# Variants of a minibinder against a ferritin/DPS domain-containing protein

Target, a ferritin/DPS domain-containing protein: MSKINIGISDGDRAEVNKILSKVLADEYVLYTKTRNYHWNVVGPQFSEYHKLFSDQYEALDGDIDEIAERIRSLGAMTPATLAEFAKTSRLEEHPGVYPDASTMIANLLVDHETVIRTLRADVDSCVKHNDAGTADFLTGLLEKHEKTAWMLRSMLEK

Starting binder: GNNPFEGMTAAELRAEIAFLKGERSRLADIFIDLARDNFDYRLDGDDENAEAATATLYKLMGILTAIERMINAAERELRRVEAAQ

Folding the sequences together gives this model.
């Protein structure tokens, strides 16, 4: 007998948690890359980008906590180590590379687009697994990332 | 001095800045397109193309950074030359 009786089967909760574990890994890598750029940005717009990147990674930190707690609420232990996040994430890091600010923005733009594309598919999958709550939560994340991508894209326009 | 733009006129500096910005724009587009392709290669399990794309992206990041530094240096020199007019 399931210890969780919220109208989502054990099998469906397991599938949703597989989805959320990948989302968590991507969000954590994105957070780490954004923090990297906050620390390492240089150039005439330093003050603007330093603030932008800190605002972005602080928002991601809040989202990370919510994803992890949703995994727990659905009945699984959450992935919670850097090794697991690095292995699971679909995002790529560039150790030892310290690009100019506009290249930092371009890298983050593509990462946000990657997360947006995967979240869009994940929303549909959560609906198919009878988890409207997670689908709604991921839709909110999707919209946040779309807004961030628009802002980053606008910074790259001539 | 070792300023590669030293001795250039304002008109020459403007032309060089425009050229560098054009190259930056072209290479940035290539970088973004390749970064998007790299994700698709990794998603599809195409490790050979993913590794090649990653290596090229590393090189492009270095080139774009160098171009940005050149643009900044040329713009500083242009401001200096124009202030002396």
């Amino acid at each position: 007998m399931s210890k969780i009786n919220i109208g989502i089967s054990d099998g469906d909760r397991a599938e949703v948690n597989k989805i959320l574990s990948k989302v968590l890994a991507d969000e954590y890598v994105l957070y780490t890359k954004t923090r990297n750029y906050h620390w390492n940005v240089v150039g005439p717009q330093f003050s603007e980008y330093h603030k932008l990147f800190s605002d972005q990674y602080e928002a991601l930190d809040g989202d990370i906590d919510e994803i992890a707690e949703r995994i727990r609420s659905l009945g699984a232990m959450t992935p919670a180590t850097l090794a697991e996040f690095a292995k699971t994430s679909r995002l790529e890091e560039h150790p030892g590379v310290y690009p100019d600010a506009s290249t930092m923005i371009a890298n983050l733009l593509v990462d946000h687009e990657t997360v947006i594309r995967t979240l869009r598919a994940d929303v549909d999958s959560c609906v198919k697994h009878n988890d409207a709550g997670t689908a709604d939560f991921l839709t909110g994340l999707l919209e946040k990332h779309e807004k961030t991508a628009w802002m980053l894209r606008s910074m790259l326009e001539k | 001095g070792n300023n590669p733009f030293e001795g250039m006129t304002a008109a020459e500096l403007r032309a060089e800045i425009a050229f560098l910005k054009g190259e930056r724009s072209r290479l940035a587009d290539i970088f973004i397109d390749l970064a998007r392709d790299n994700f698709d290669y990794r998603l599809d399990g195409d490790d050979e193309n993913a590794e090649a794309a990653t290596a090229t992206l590393y090189k492009l990041m270095g080139i774009l950074t160098a171009i940005e530094r050149m643009i900044n240096a040329a713009e500083r020199e242009l401001r200096r030359v124009e202030a002396a007019q």

All structures and effects on binding were computed, and none was measured.

## Round 1: Y58K, L64Q

With Y58K and L64Q in helix 2, predicted binding deteriorated sharply relative to the starting binder, the first parent sequence. Binder Y58 had rested against target H94 and V97, whereas L64 only grazed target D100 and T103. The variant could not be placed reliably, with loss of the aromatic packing a plausible cause.

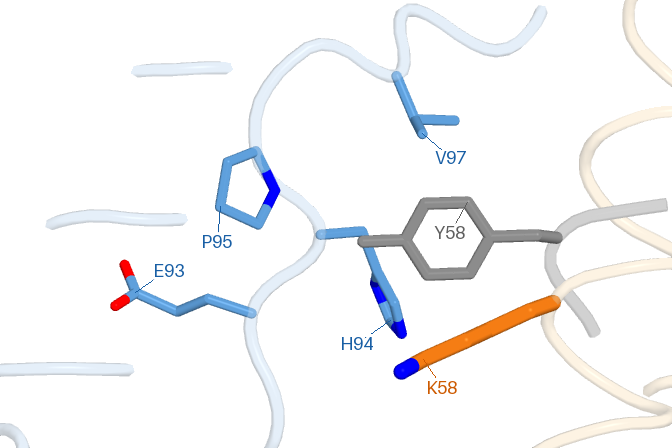
Y58K near target H94 and V97, with the old side chain gray, the new one orange and target residues blue. Here and below, any dashes link polar atoms that lie close in one sampled model; some don't hold up in repeat predictions, and the text doesn't count them.

## Round 2: M61L, L64Y, E68H

The helix 2 replacements M61L, L64Y and E68H were together predicted to be strongly affinity-reducing. Binder M61 had lain against target H94, V97 and T103, L64 had been peripheral, and E68 had touched the similarly charged target D100. No dependable complex emerged, and the loss could not be assigned to one replacement.

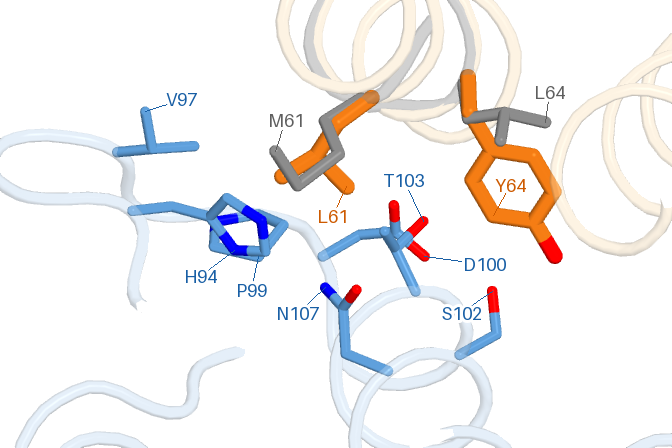
M61L and L64Y, superimposed on the parent pose, near target H94, V97, D100 and T103.

## Round 3: S25K

S25K, in helix 1, made no appreciable difference to modelled complex formation, and the parent sequence was retained. The serine had only brushed target K158, and the lysine found no consistent partner, suggesting that this position contributed little.

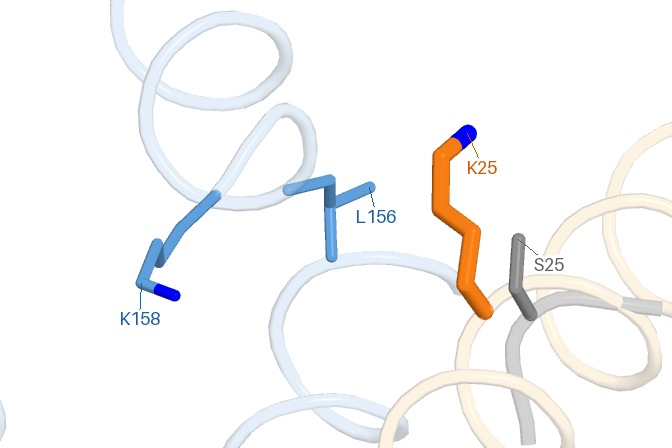
S25K near target L156 and K158.

## Round 4: Y58K

The binder carrying Y58K alone fell far short of the parent sequence in predicted binding. Exchanging the ring that covered target H94 and V97 for a flexible, charged chain left no well-defined binding mode. This patch probably favored a broad, largely nonpolar partner, and Y58K was sufficient to produce a loss like that of round 1.

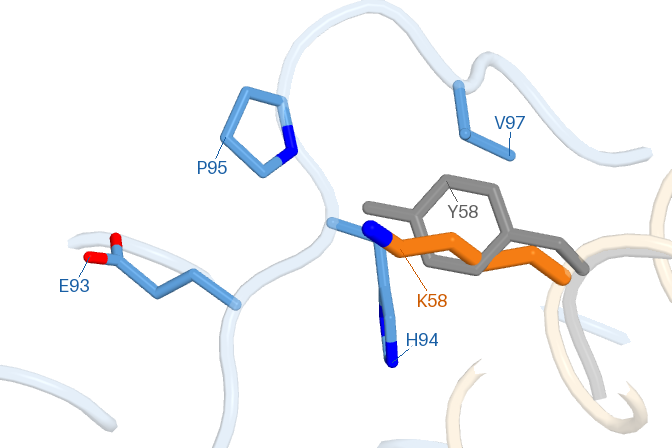
Y58K beside target E93, H94, P95 and V97.

## Round 5: I32E, D40L

The variant with I32E and D40L in helix 1 was predicted to bind far less strongly than the parent sequence. Binder I32 had packed against target A106, and binder D40 had formed a salt bridge with target R117. The new arrangement was uncertain, but placing a charge on a nonpolar surface and removing an ion pair could each have been costly.

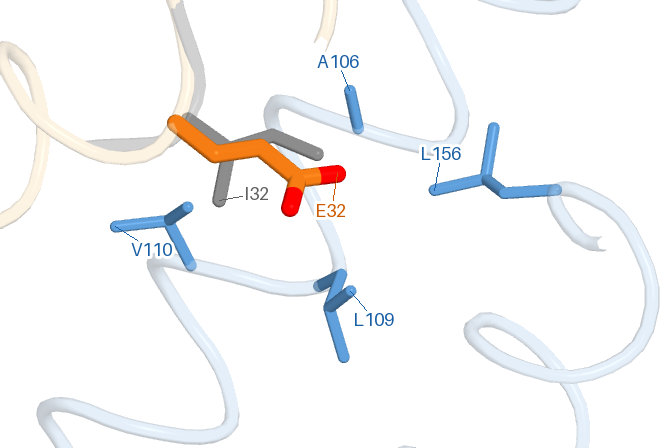
I32E, superimposed on the parent pose, near target A106, L109 and V110.

## Round 6: F31Y, T54R

With F31Y in helix 1 and T54R in helix 2, computed binding improved, and this variant became the parent sequence. Binder Y31 preserved the ring's packing against target T103, A106 and N107 and added a hydrogen bond to N107. Binder R54 formed a salt bridge with target E92, replacing the threonine's hydrogen bond and packing. Either replacement, or both, could have supplied the gain.

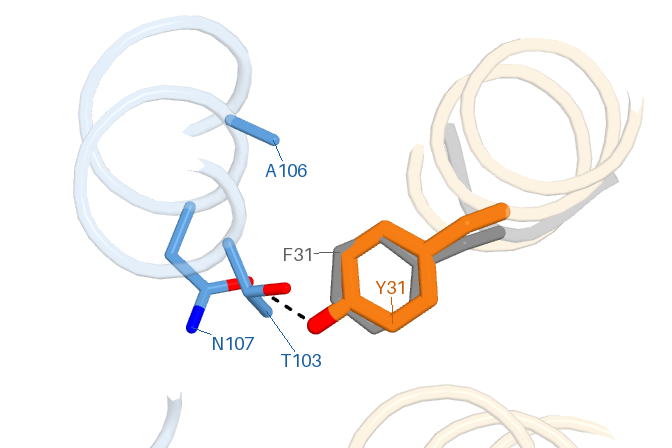
F31Y with target T103, A106 and N107.

## Round 7: S25A, D40L, R54K

The combination of S25A, D40L and R54K was affinity-reducing in the prediction. Binder A25 lost the serine's contact with target K158, while the salt bridges from binder positions 40 and 54 to target R117 and E92 dwindled to marginal contacts. Lysine thus kept arginine's charge without reproducing its pairing, although the cost of each replacement remained unresolved.

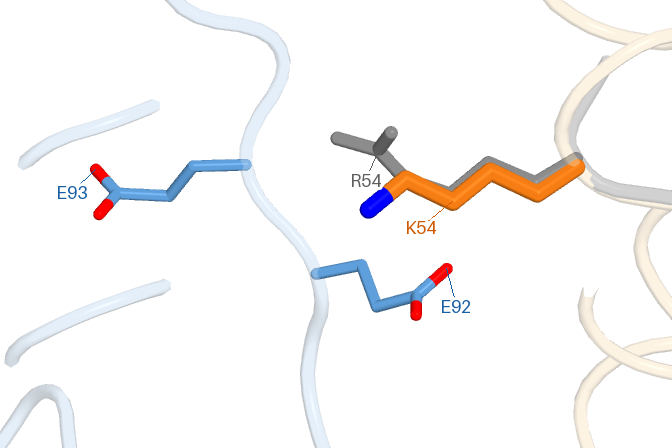
R54K near target E92 and E93.

## Round 8: A35W, D40E, T65Q

A35W, D40E and T65Q brought a large loss in modelled complex formation. Binder A35 had sat against target V110, D40 had paired with target R117, and T65, in helix 2, had hydrogen-bonded to the target backbone at D100. No reliable placement was obtained. Tryptophan may have been too bulky for the alanine's space, but its effect was not isolated.

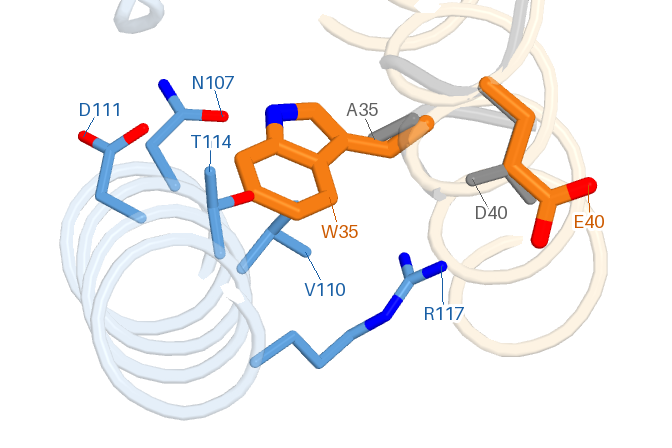
A35W and D40E, superimposed on the parent pose, near target V110, T114 and R117.

## Round 9: A35R, R36K, D40E

The binder carrying A35R, R36K and D40E in helix 1 greatly underperformed the parent sequence in predicted binding. Binder R36 had joined A35 against target V110 and formed a salt bridge with target E113. The variant's contacts could not be established. Crowding at position 35 was again plausible, although D40E was also shared with round 8 and could have contributed to both losses.

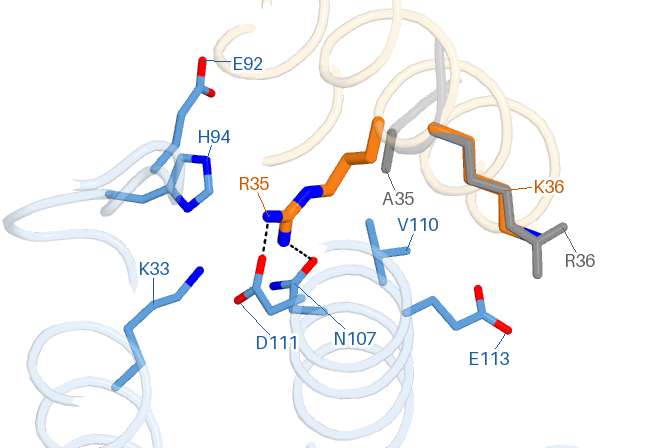
A35R and R36K near target N107, V110, D111 and E113.

## Round 10: F39Q

The F39Q variant appeared, by computation, to bind far more strongly than the parent sequence, and it was carried forward. In helix 1, the phenylalanine had leaned on target T114 and R117. Glutamine instead hydrogen-bonded to the backbone of target R90 and contacted V110. Binder I32 also gained packing against target V110, as did binder L43 against target T114 and T118, suggesting that removal of the ring let the helix settle more favorably.

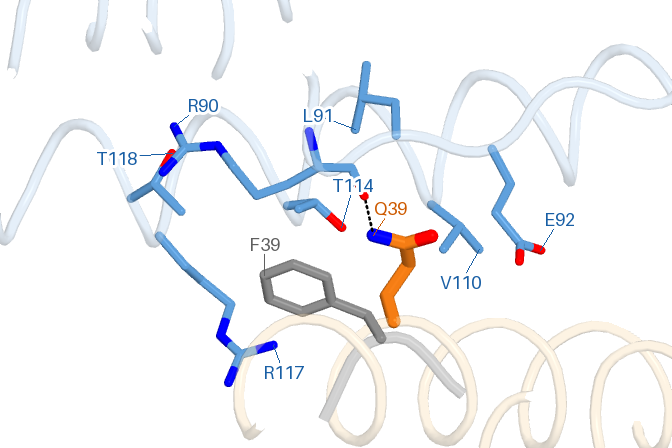
F39Q among target R90, V110, T114 and R117.

## Round 11: E68D

With E68D in helix 2, predicted binding remained essentially unchanged, and the parent sequence was kept. The shorter side chain still touched target D100, leaving two negative charges close together.

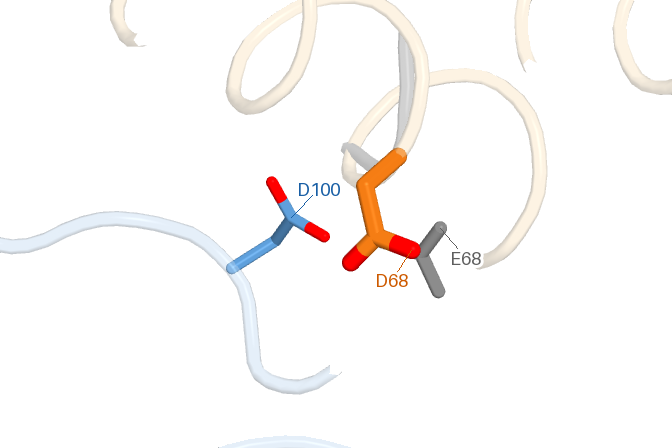
E68D beside target D100.

## Round 12: Q39A

Q39A was computed to be roughly affinity-neutral and was not adopted. Alanine gave up the hydrogen bond to the target R90 backbone and only skimmed target V110 and T114. The gain in round 10 therefore probably owed more to removing phenylalanine than to the glutamine's own contacts.

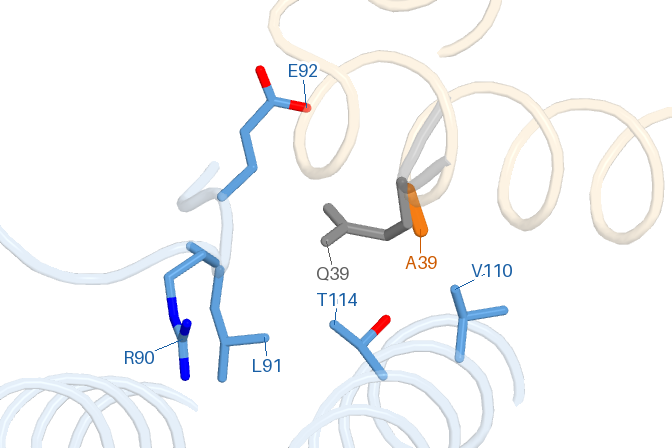
Q39A near target R90, V110 and T114.

## Round 13: R24H, A28L, E68D

R24H, A28L and E68D produced a gain in modelled complex formation, and all three entered the parent sequence. In helix 1, neither R24 nor A28 had engaged the target consistently. H24 now hydrogen-bonded to target D100, and the longer L28 reached target S102 and T103. Binder D68 stayed beside target D100, while packing was lost between binder I32 and Q39 and target V110, and between binder M61 and target T103. Because E68D alone had been neutral, the benefit probably arose at position 24, 28 or both.

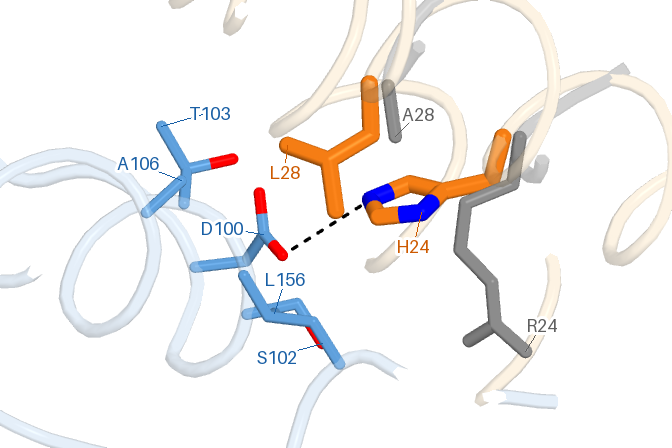
A28L and R24H near target D100, S102 and T103.

## Round 14: R36F, M61Q

The binder carrying R36F and M61Q trailed the parent sequence by a wide margin in predicted binding. Binder F36 lay against target V110 and E113 but could not form the arginine's salt bridge. The polar Q61 made only glancing contact with the target loop at H94, V97 and P99, where methionine had packed. Either loss could have accounted for the decline.

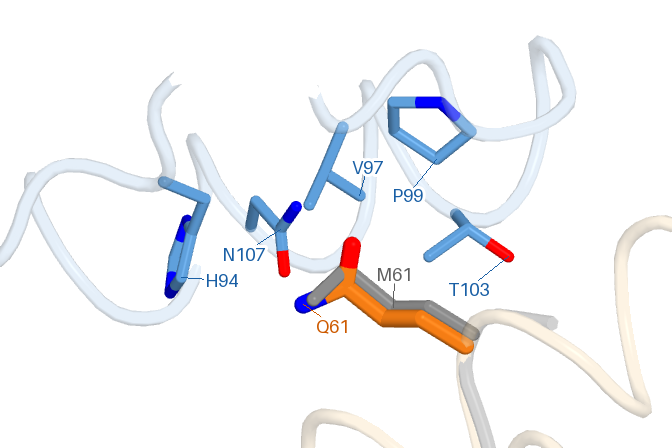
M61Q near target H94, V97 and P99.

## Round 15: Q39A, R54S

The variant with Q39A and R54S was expected to bind about as strongly as the parent sequence, which was retained. Binder A39 again lacked the hydrogen bond to the target R90 backbone. Binder S54 hydrogen-bonded to target E92 in place of the salt bridge and packing, and binder T65 regained its hydrogen bond to the target D100 backbone. A positive charge at position 54 thus seemed dispensable in this background.

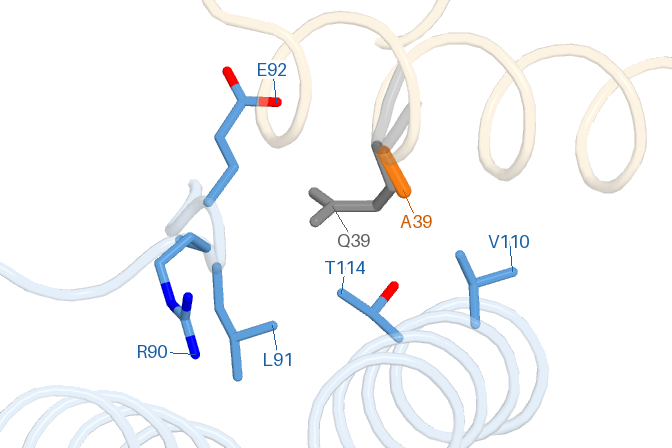
Q39A with target R90, E92, V110 and T114.

## Final design and target preferences

The best design was that of round 13, which carried R24H, A28L, F31Y, F39Q, T54R and E68D. It had a confidently modelled interface and was predicted to bind far better than the starting binder.

Final binder: GNNPFEGMTAAELRAEIAFLKGEHSRLLDIYIDLARDNQDYRLDGDDENAEAARATLYKLMGILTAIDRMINAAERELRRVEAAQ

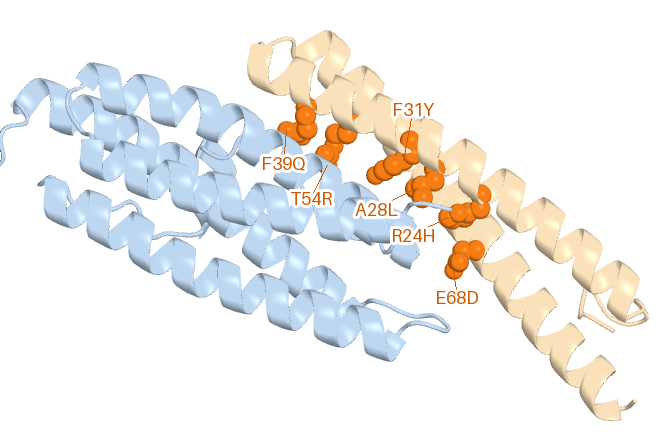
The final complex, with the target pale blue, the binder pale orange and side chains differing from the start as orange spheres.

The predictions favored a binder whose helix 1 covered the target helix from S102 to V110 with largely nonpolar side chains: aliphatic L28 and I32, aromatic Y31, which also hydrogen-bonded to target N107, and small A35. Complementary charges bordered this strip, with binder D29, R36 and D40 pairing with target K158, E113 and R117, respectively. Binder L43 added packing against target R90 and T118.

Along the target loop, the predictions favored an aromatic ring at binder position 58 and methionine at 61, both against target H94 and V97. Polar partners completed the interface, with binder H24 meeting target D100, and binder N38, R42 and either R54 or S54 meeting target E92. Glutamine or alanine suited binder position 39.

The clearest things to avoid, each tested singly, were lysine at binder position 58 and phenylalanine at 39. Bulky residues at 35, an acid at 32, replacement of M61 and loss of the salt bridges at 36 or 40 were also disfavored by the predictions, although only in combination with other replacements.